A Helical Minibinder for a Microbacterium Htaa Domain

The starting design was a 63-residue minibinder, modelled with its N-terminal loop and helices 1 and 3 against an Htaa domain-containing protein from Microbacterium.

Target sequence: MDAYLEWSIKLSLLMYASTAPGGSIRAEGVTSVDGQFRFPLAPSLGGTDEYASTGSVTLFAHYGMPLTTFSSLRVHRSADEGWLLSNSPTEGNPVDAFRLGAPSGTGAALVFDDVTLTETGAEMFAGYYKAGEIFDPIDIQFPC

Starting design: MNSPEDQRRLTIALMQRMLPQLRDPLRENGVDIENGKDLYEQTSSDEEIYEIFFAIDIKHAFN

The two are predicted to dock like this:
Amino acid sequence: MDAYLEWSIKLSLLMYASTAPGGSIRAEGVTSVDGQFRFPLAPSLGGTDEYASTGSVTLFAHYGMPLTTFSSLRVHRSADEGWLLSNSPTEGNPVDAFRLGAPSGTGAALVFDDVTLTETGAEMFAGYYKAGEIFDPIDIQFPC
Amino acid sequence: MNSPEDQRRLTIALMQRMLPQLRDPLRENGVDIENGKDLYEQTSSDEEIYEIFFAIDIKHAFN
């Protein structure tokens, strides 16, 4: 069983996309379980300071307008900024969209309870959310 | 997971997760909801319930 990153992103945002007229949520290479998305982690030989996922989730606003894409997520530890989540909505252009607090957990899981939008990440939402906005916890699972 | 049925299952799951925060406001509007599937059916069949809680602005639900 491969490792995965489990995340409901932001419950209120998902509700908006799923219930707005003409709105939708599309997932490619990502499964959902109980309202949380599971992004498969790519195989890694690195240490414990980087976890890269595959797959994508795209949120569509009213009338099918693309709102935001979460793709190829990468949790990583920066020497000068601590833990970050990068998002690559356009291939080859990762953006450190969220700052993460120190994780907790042992062995089978790594849990980031503190997920906040960075200034650069806020640009993905066209002013709907500002830097510092709280997003849902991220849970990295390492099944055996 | 992009089929209409998959979208429905996802929406129901999201409603189930939101329900603890919505139950009291819904009851104040005369709506008694037991689970996410029930909420989904009510909002699909009653435009006023949908308009009150989901159509205007989800910012009010979760800051």

All structures and effects on binding described here are a prediction model's presumably reasonable guesses, not measurements.

The binder's M1 and N2 lay along a target strand at R26 and A27, while its Q7 hydrogen-bonded to the backbone of target I25. Helix 1 set L10, L14, M15 and M18 against a hydrophobic patch formed by the target's L11, L14, M15, I25 and F37. From helix 3, Y50 reached target T19 and I58 reached target Y16.

1. The first variant was N2S/A13K. Binder N2 had rested on target R26 and hydrogen-bonded to the A27 backbone, while binder A13 had touched target D34. Predicted affinity was far lower, and no reliable binding arrangement emerged. Serine may have been too short for the hydrogen bond, or lysine too bulky despite the nearby acid.

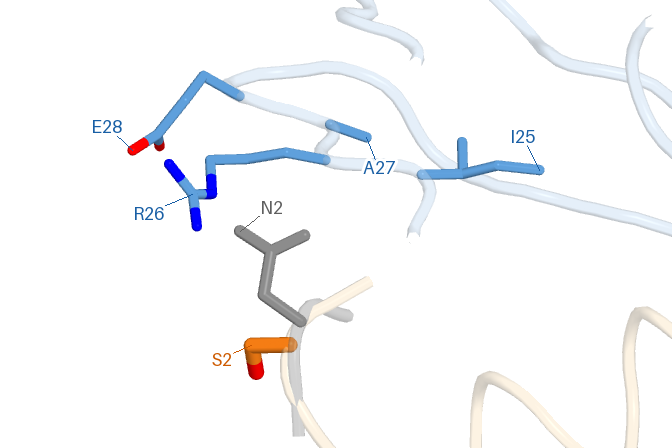
N2S beside target I25, R26, A27 and E28, with the old side chain gray, the new one orange and target residues blue. Throughout, dashed lines are the polar contacts of just the one model drawn; some don't hold up in repeat predictions, and the text doesn't count them.

2. Q7R/L14Y replaced the glutamine bonded to the target's I25 backbone and the leucine seated on target L14, M15 and G35. Predicted affinity fell steeply. The binder could not be placed with confidence, perhaps because tyrosine brought a large, polar-tipped ring into a hydrophobic site, although losing the glutamine could also have been responsible.

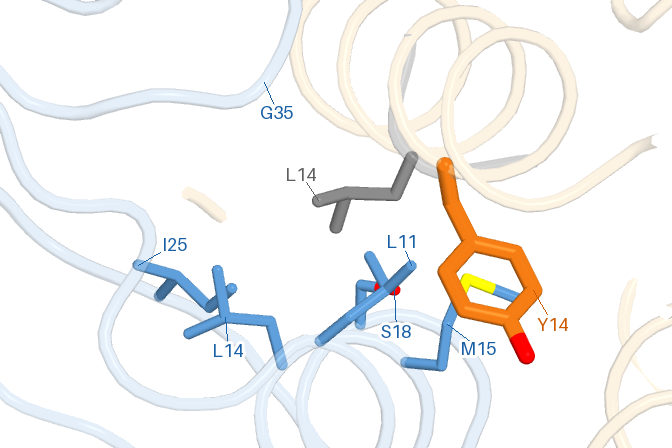
L14Y, overlaid on the earlier design's pose, among target L11, L14, M15, S18, I25 and G35.

3. F62Y added a hydroxyl near the end of helix 3, where the phenylalanine had no consistent target contact. Predicted affinity was essentially unchanged, and the starting design was retained. Tyrosine found no lasting partner either, which probably explains the indifference.

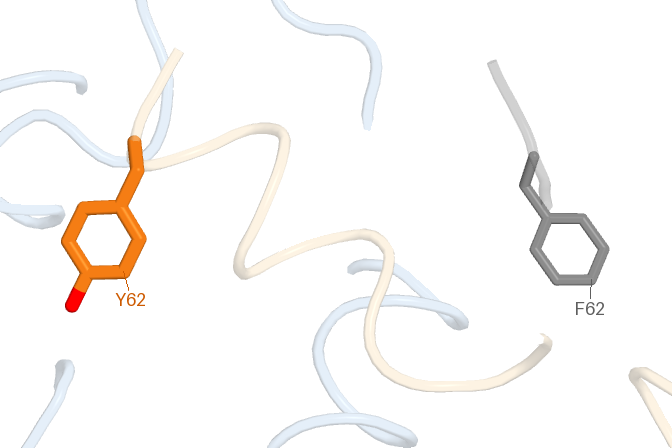
F62Y, with the old binder overlaid on the new pose and no target residue near enough to draw.

4. K59Q removed a positive charge from a helix 3 position with no persistent target contact. Predicted affinity was much higher, and this variant became the working design. Glutamine made no stable contact itself, but binder F53, F54 and D57 now met target T19, P21 and M15, respectively, while binder Y50 stopped packing against target T19. The effect seems indirect: a neutral residue may have let helix 3 settle more fully onto the target.

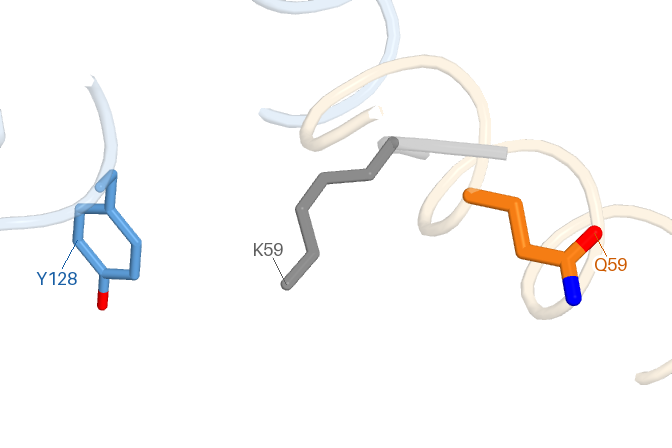
K59Q shown with target Y128.

5. Next came R17Y/F62M. In the working design, binder R17 lay across target L11, G35 and Q36, hydrogen-bonding to the last, and binder F62 now nestled among target Y16, Y128 and Y129. The pair gave far lower predicted affinity and no dependable model of the complex. Losing either arginine's flexible polar reach or phenylalanine's ring could account for this.

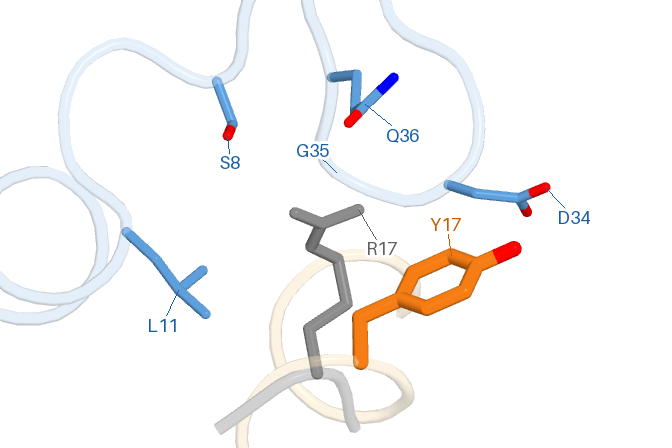
R17Y, superimposed on the earlier design's pose, near target S8, L11, D34, G35 and Q36.

6. L14F/L22Y made two helix 1 leucines aromatic. The first had contacted target L11, L14, M15 and G35, and the second had only grazed target M15. Predicted affinity dropped sharply, and the binder's placement became uncertain. As in variant 2, a ring at binder position 14 may have crowded the patch, though neither variant isolated that mutation.

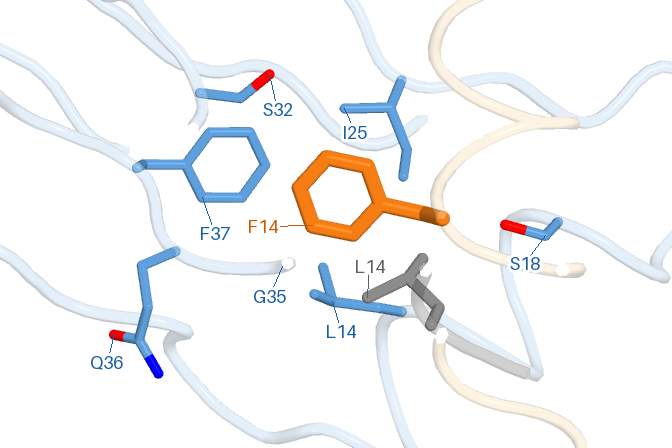
L14F with target L14, S18, I25, S32, G35, Q36 and F37.

7. F62L exchanged the ring lying on target Y16, Y128 and Y129 for a smaller, branched side chain. The result was a much lower predicted affinity. Leucine did not stay on the tyrosines, and hydrogen bonds from binder R17 to target Q36 and from binder D57 to the target's Y16 backbone disappeared. Hydrophobicity alone apparently could not replace a broad aromatic face.

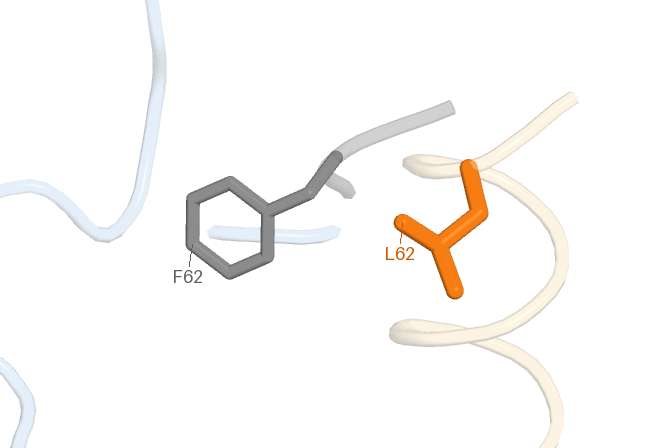
F62L, with the old binder superimposed on the new pose and no target residue within drawing range.

8. L22A/D57T shortened the leucine that brushed target M15 and replaced an aspartate that touched the same methionine and hydrogen-bonded to target T19 and the Y16 backbone. Predicted affinity came out far lower. Alanine made no regular contact, and threonine lay on target M15 and Y16 without those bonds. Binder Y50 also lost its bond to the target's T19 backbone, suggesting a disturbed helix 3, though either mutation could have been the cause.

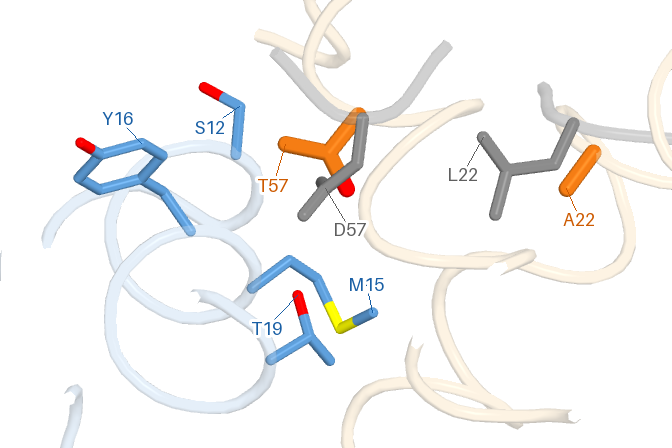
D57T and L22A with target S12, M15, Y16 and T19.

9. A13E/F62N altered the alanine beside target D34 and the phenylalanine in the target's tyrosine cluster. A large fall in predicted affinity followed. Glutamate hydrogen-bonded to the backbone of target D34 and G35 but brought its negative charge close to that aspartate, while asparagine lost hold of the tyrosines. Repulsion and lost aromatic packing may both have contributed.

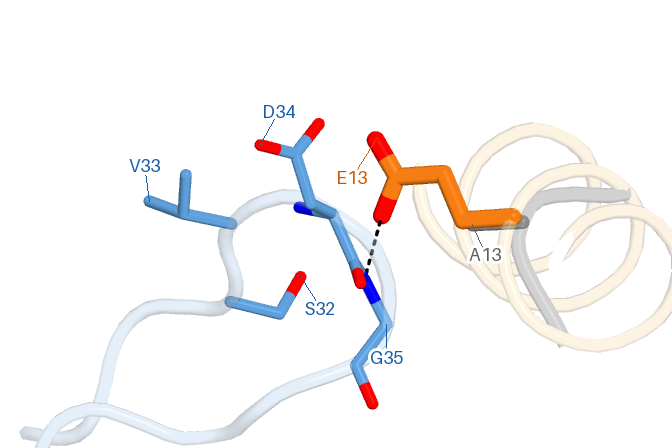
A13E beside target S32, V33, D34 and G35.

10. M1S put a small polar residue in place of the methionine resting on target A27 and F37. Predicted affinity was much lower. Serine failed to stay in contact, and the binder shifted, separating its M15 from target M15 and bringing its Y50 onto target A20 and P21. The terminal methionine probably served as an anchor.

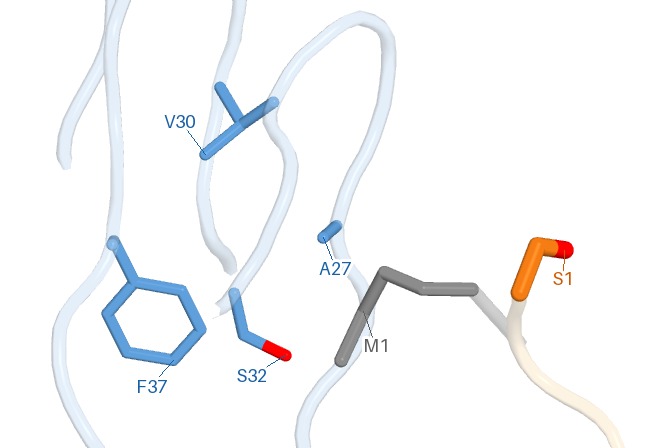
M1S near target A27, V30, S32 and F37.

11. M1L/L14Y changed that same methionine together with the leucine on target L11, L14, M15 and G35. This lowered predicted affinity greatly and left no trustworthy pose. The result was consistent with a poor fit for rings at binder position 14, but could not show whether leucine alone would serve at position 1.

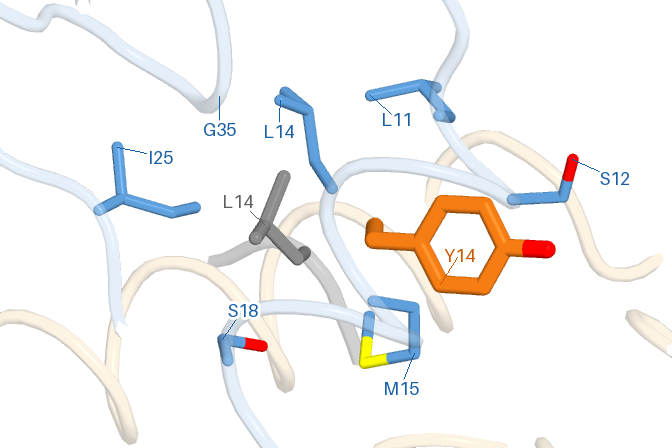
L14Y among target L11, S12, L14, M15, S18, I25 and G35.

12. M1Q offered target A27 and F37 a polar side chain about as long as the methionine they had held. Again predicted affinity was far lower. Glutamine did not settle there, and the binder moved much as it had with serine, so the site seemed to need nonpolar character rather than length alone.

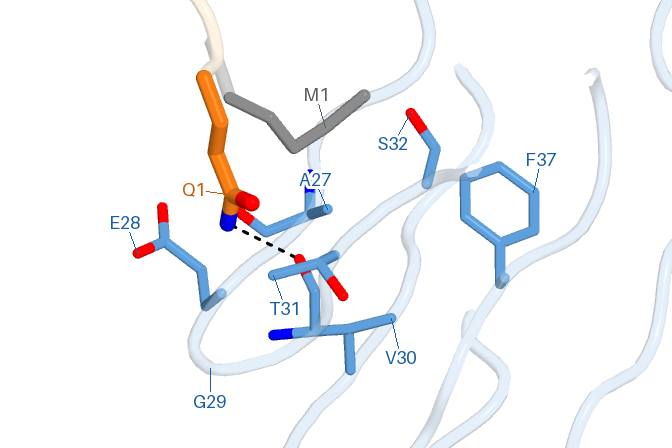
M1Q with target A27, E28, G29, V30, T31, S32 and F37.

13. F54W enlarged a helix 3 ring that lay against target Y16, A20 and P21. Predicted affinity held about level, and the mutation was not kept. Tryptophan retained target Y16 and A20 and traded P21 for H62, suggesting room for a larger ring but little to gain from one.

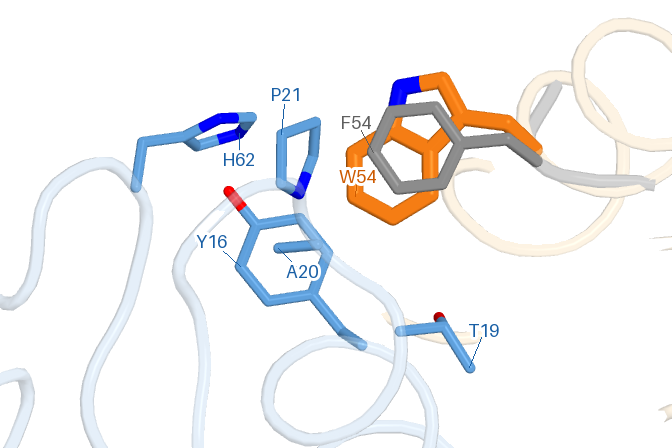
F54W against target Y16, T19, A20, P21 and H62.

14. N29E/H60L replaced a helix 1 asparagine with no sustained target contact and a helix 3 histidine whose backbone hydrogen-bonded to target S12. Predicted affinity rose, and both mutations joined the working design. Glutamate remained unengaged, leucine kept the backbone bond, and binder F62 gained target L13, although some helix 1 packing and the bond from binder D57 to target Y16 were lost. These contacts do not clearly explain the gain.

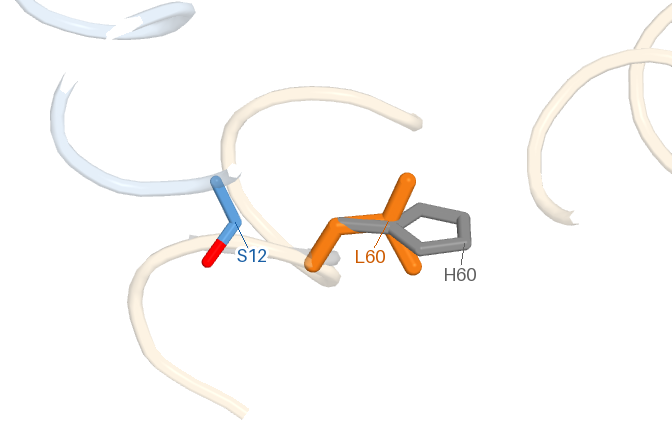
H60L beside target S12.

15. T43I/D57V changed a helix 2 threonine without a regular target partner and the aspartate that now touched target M15 and Y16 and hydrogen-bonded to T19. Predicted affinity was higher, so both were carried forward. Isoleucine stayed off the interface, valine kept the packing without the bond, and binder L14 and M15 regained target L11 and M15, respectively. A nonpolar residue may suit this surface better than a partly buried charge, though T43I may have contributed.

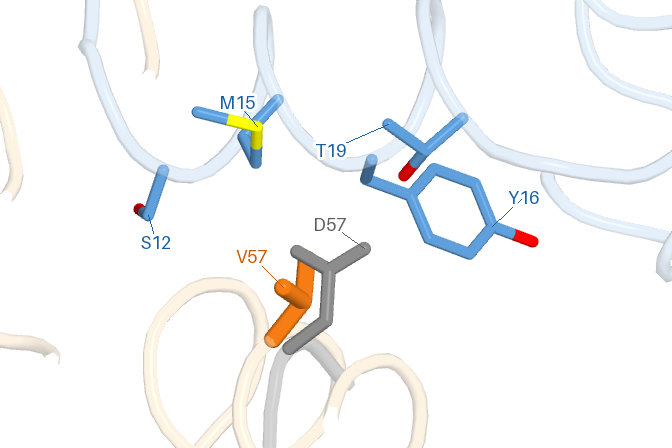
D57V with target S12, M15, Y16 and T19.

16. M15W/F62W enlarged the binder methionine lying on target M15 and the phenylalanine now against target L13, Y16, M65 and Y129. Predicted affinity fell far below that of the working design. Binder W15 kept its packing and added a hydrogen bond to target S18, while binder W62 exchanged target M65 for Y128. The contacts offer no clear explanation, though either bulky ring might have strained the fit.

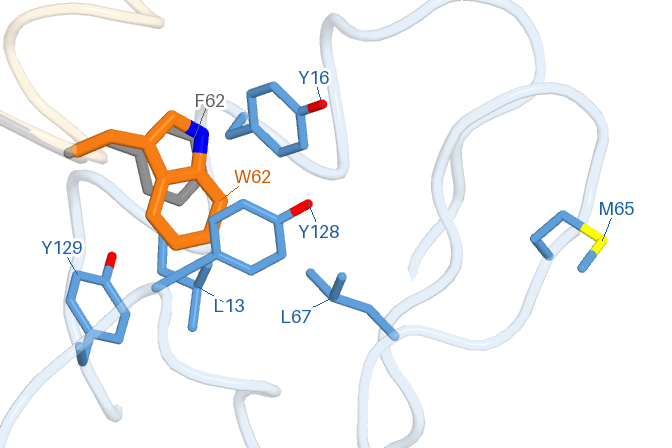
F62W among target L13, Y16, M65, L67, Y128 and Y129.

The best design was variant 15, carrying N29E/T43I/D57V/K59Q/H60L. Its interface was confidently modelled, and its predicted affinity was far higher than that of the starting design.

Final design: MNSPEDQRRLTIALMQRMLPQLRDPLREEGVDIENGKDLYEQISSDEEIYEIFFAIVIQLAFN

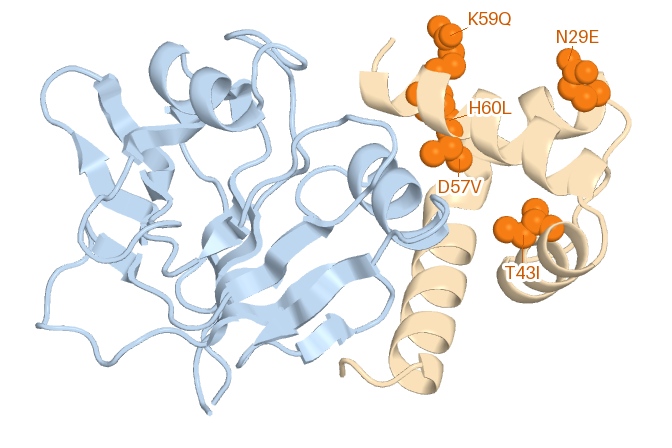
The final complex, with the target pale blue, the binder pale orange and side chains that differ from the start as orange spheres.

For this target, the predictions favor a binder anchored at both ends, with methionine at position 1 on target A27 and F37, and phenylalanine at 62 against target L13, Y16, M65 and Y129. Between them, binder L10, L14, M15 and M18 cover the hydrophobic patch, while binder N2, Q7, R17 and Y50 supply hydrogen bonds, mostly to the target backbone. On helix 3, the favored design presents nonpolar F53, F54, V57 and I58 to the surface around target M15, Y16 and T19, with glutamine rather than lysine at binder position 59.

The predictions disfavor polar residues at binder position 1 and loss of the ring at 62. Less certainly, because the evidence came from paired mutations, they argue against aromatic bulk at 14, 15 or 17 and against charged residues at 13.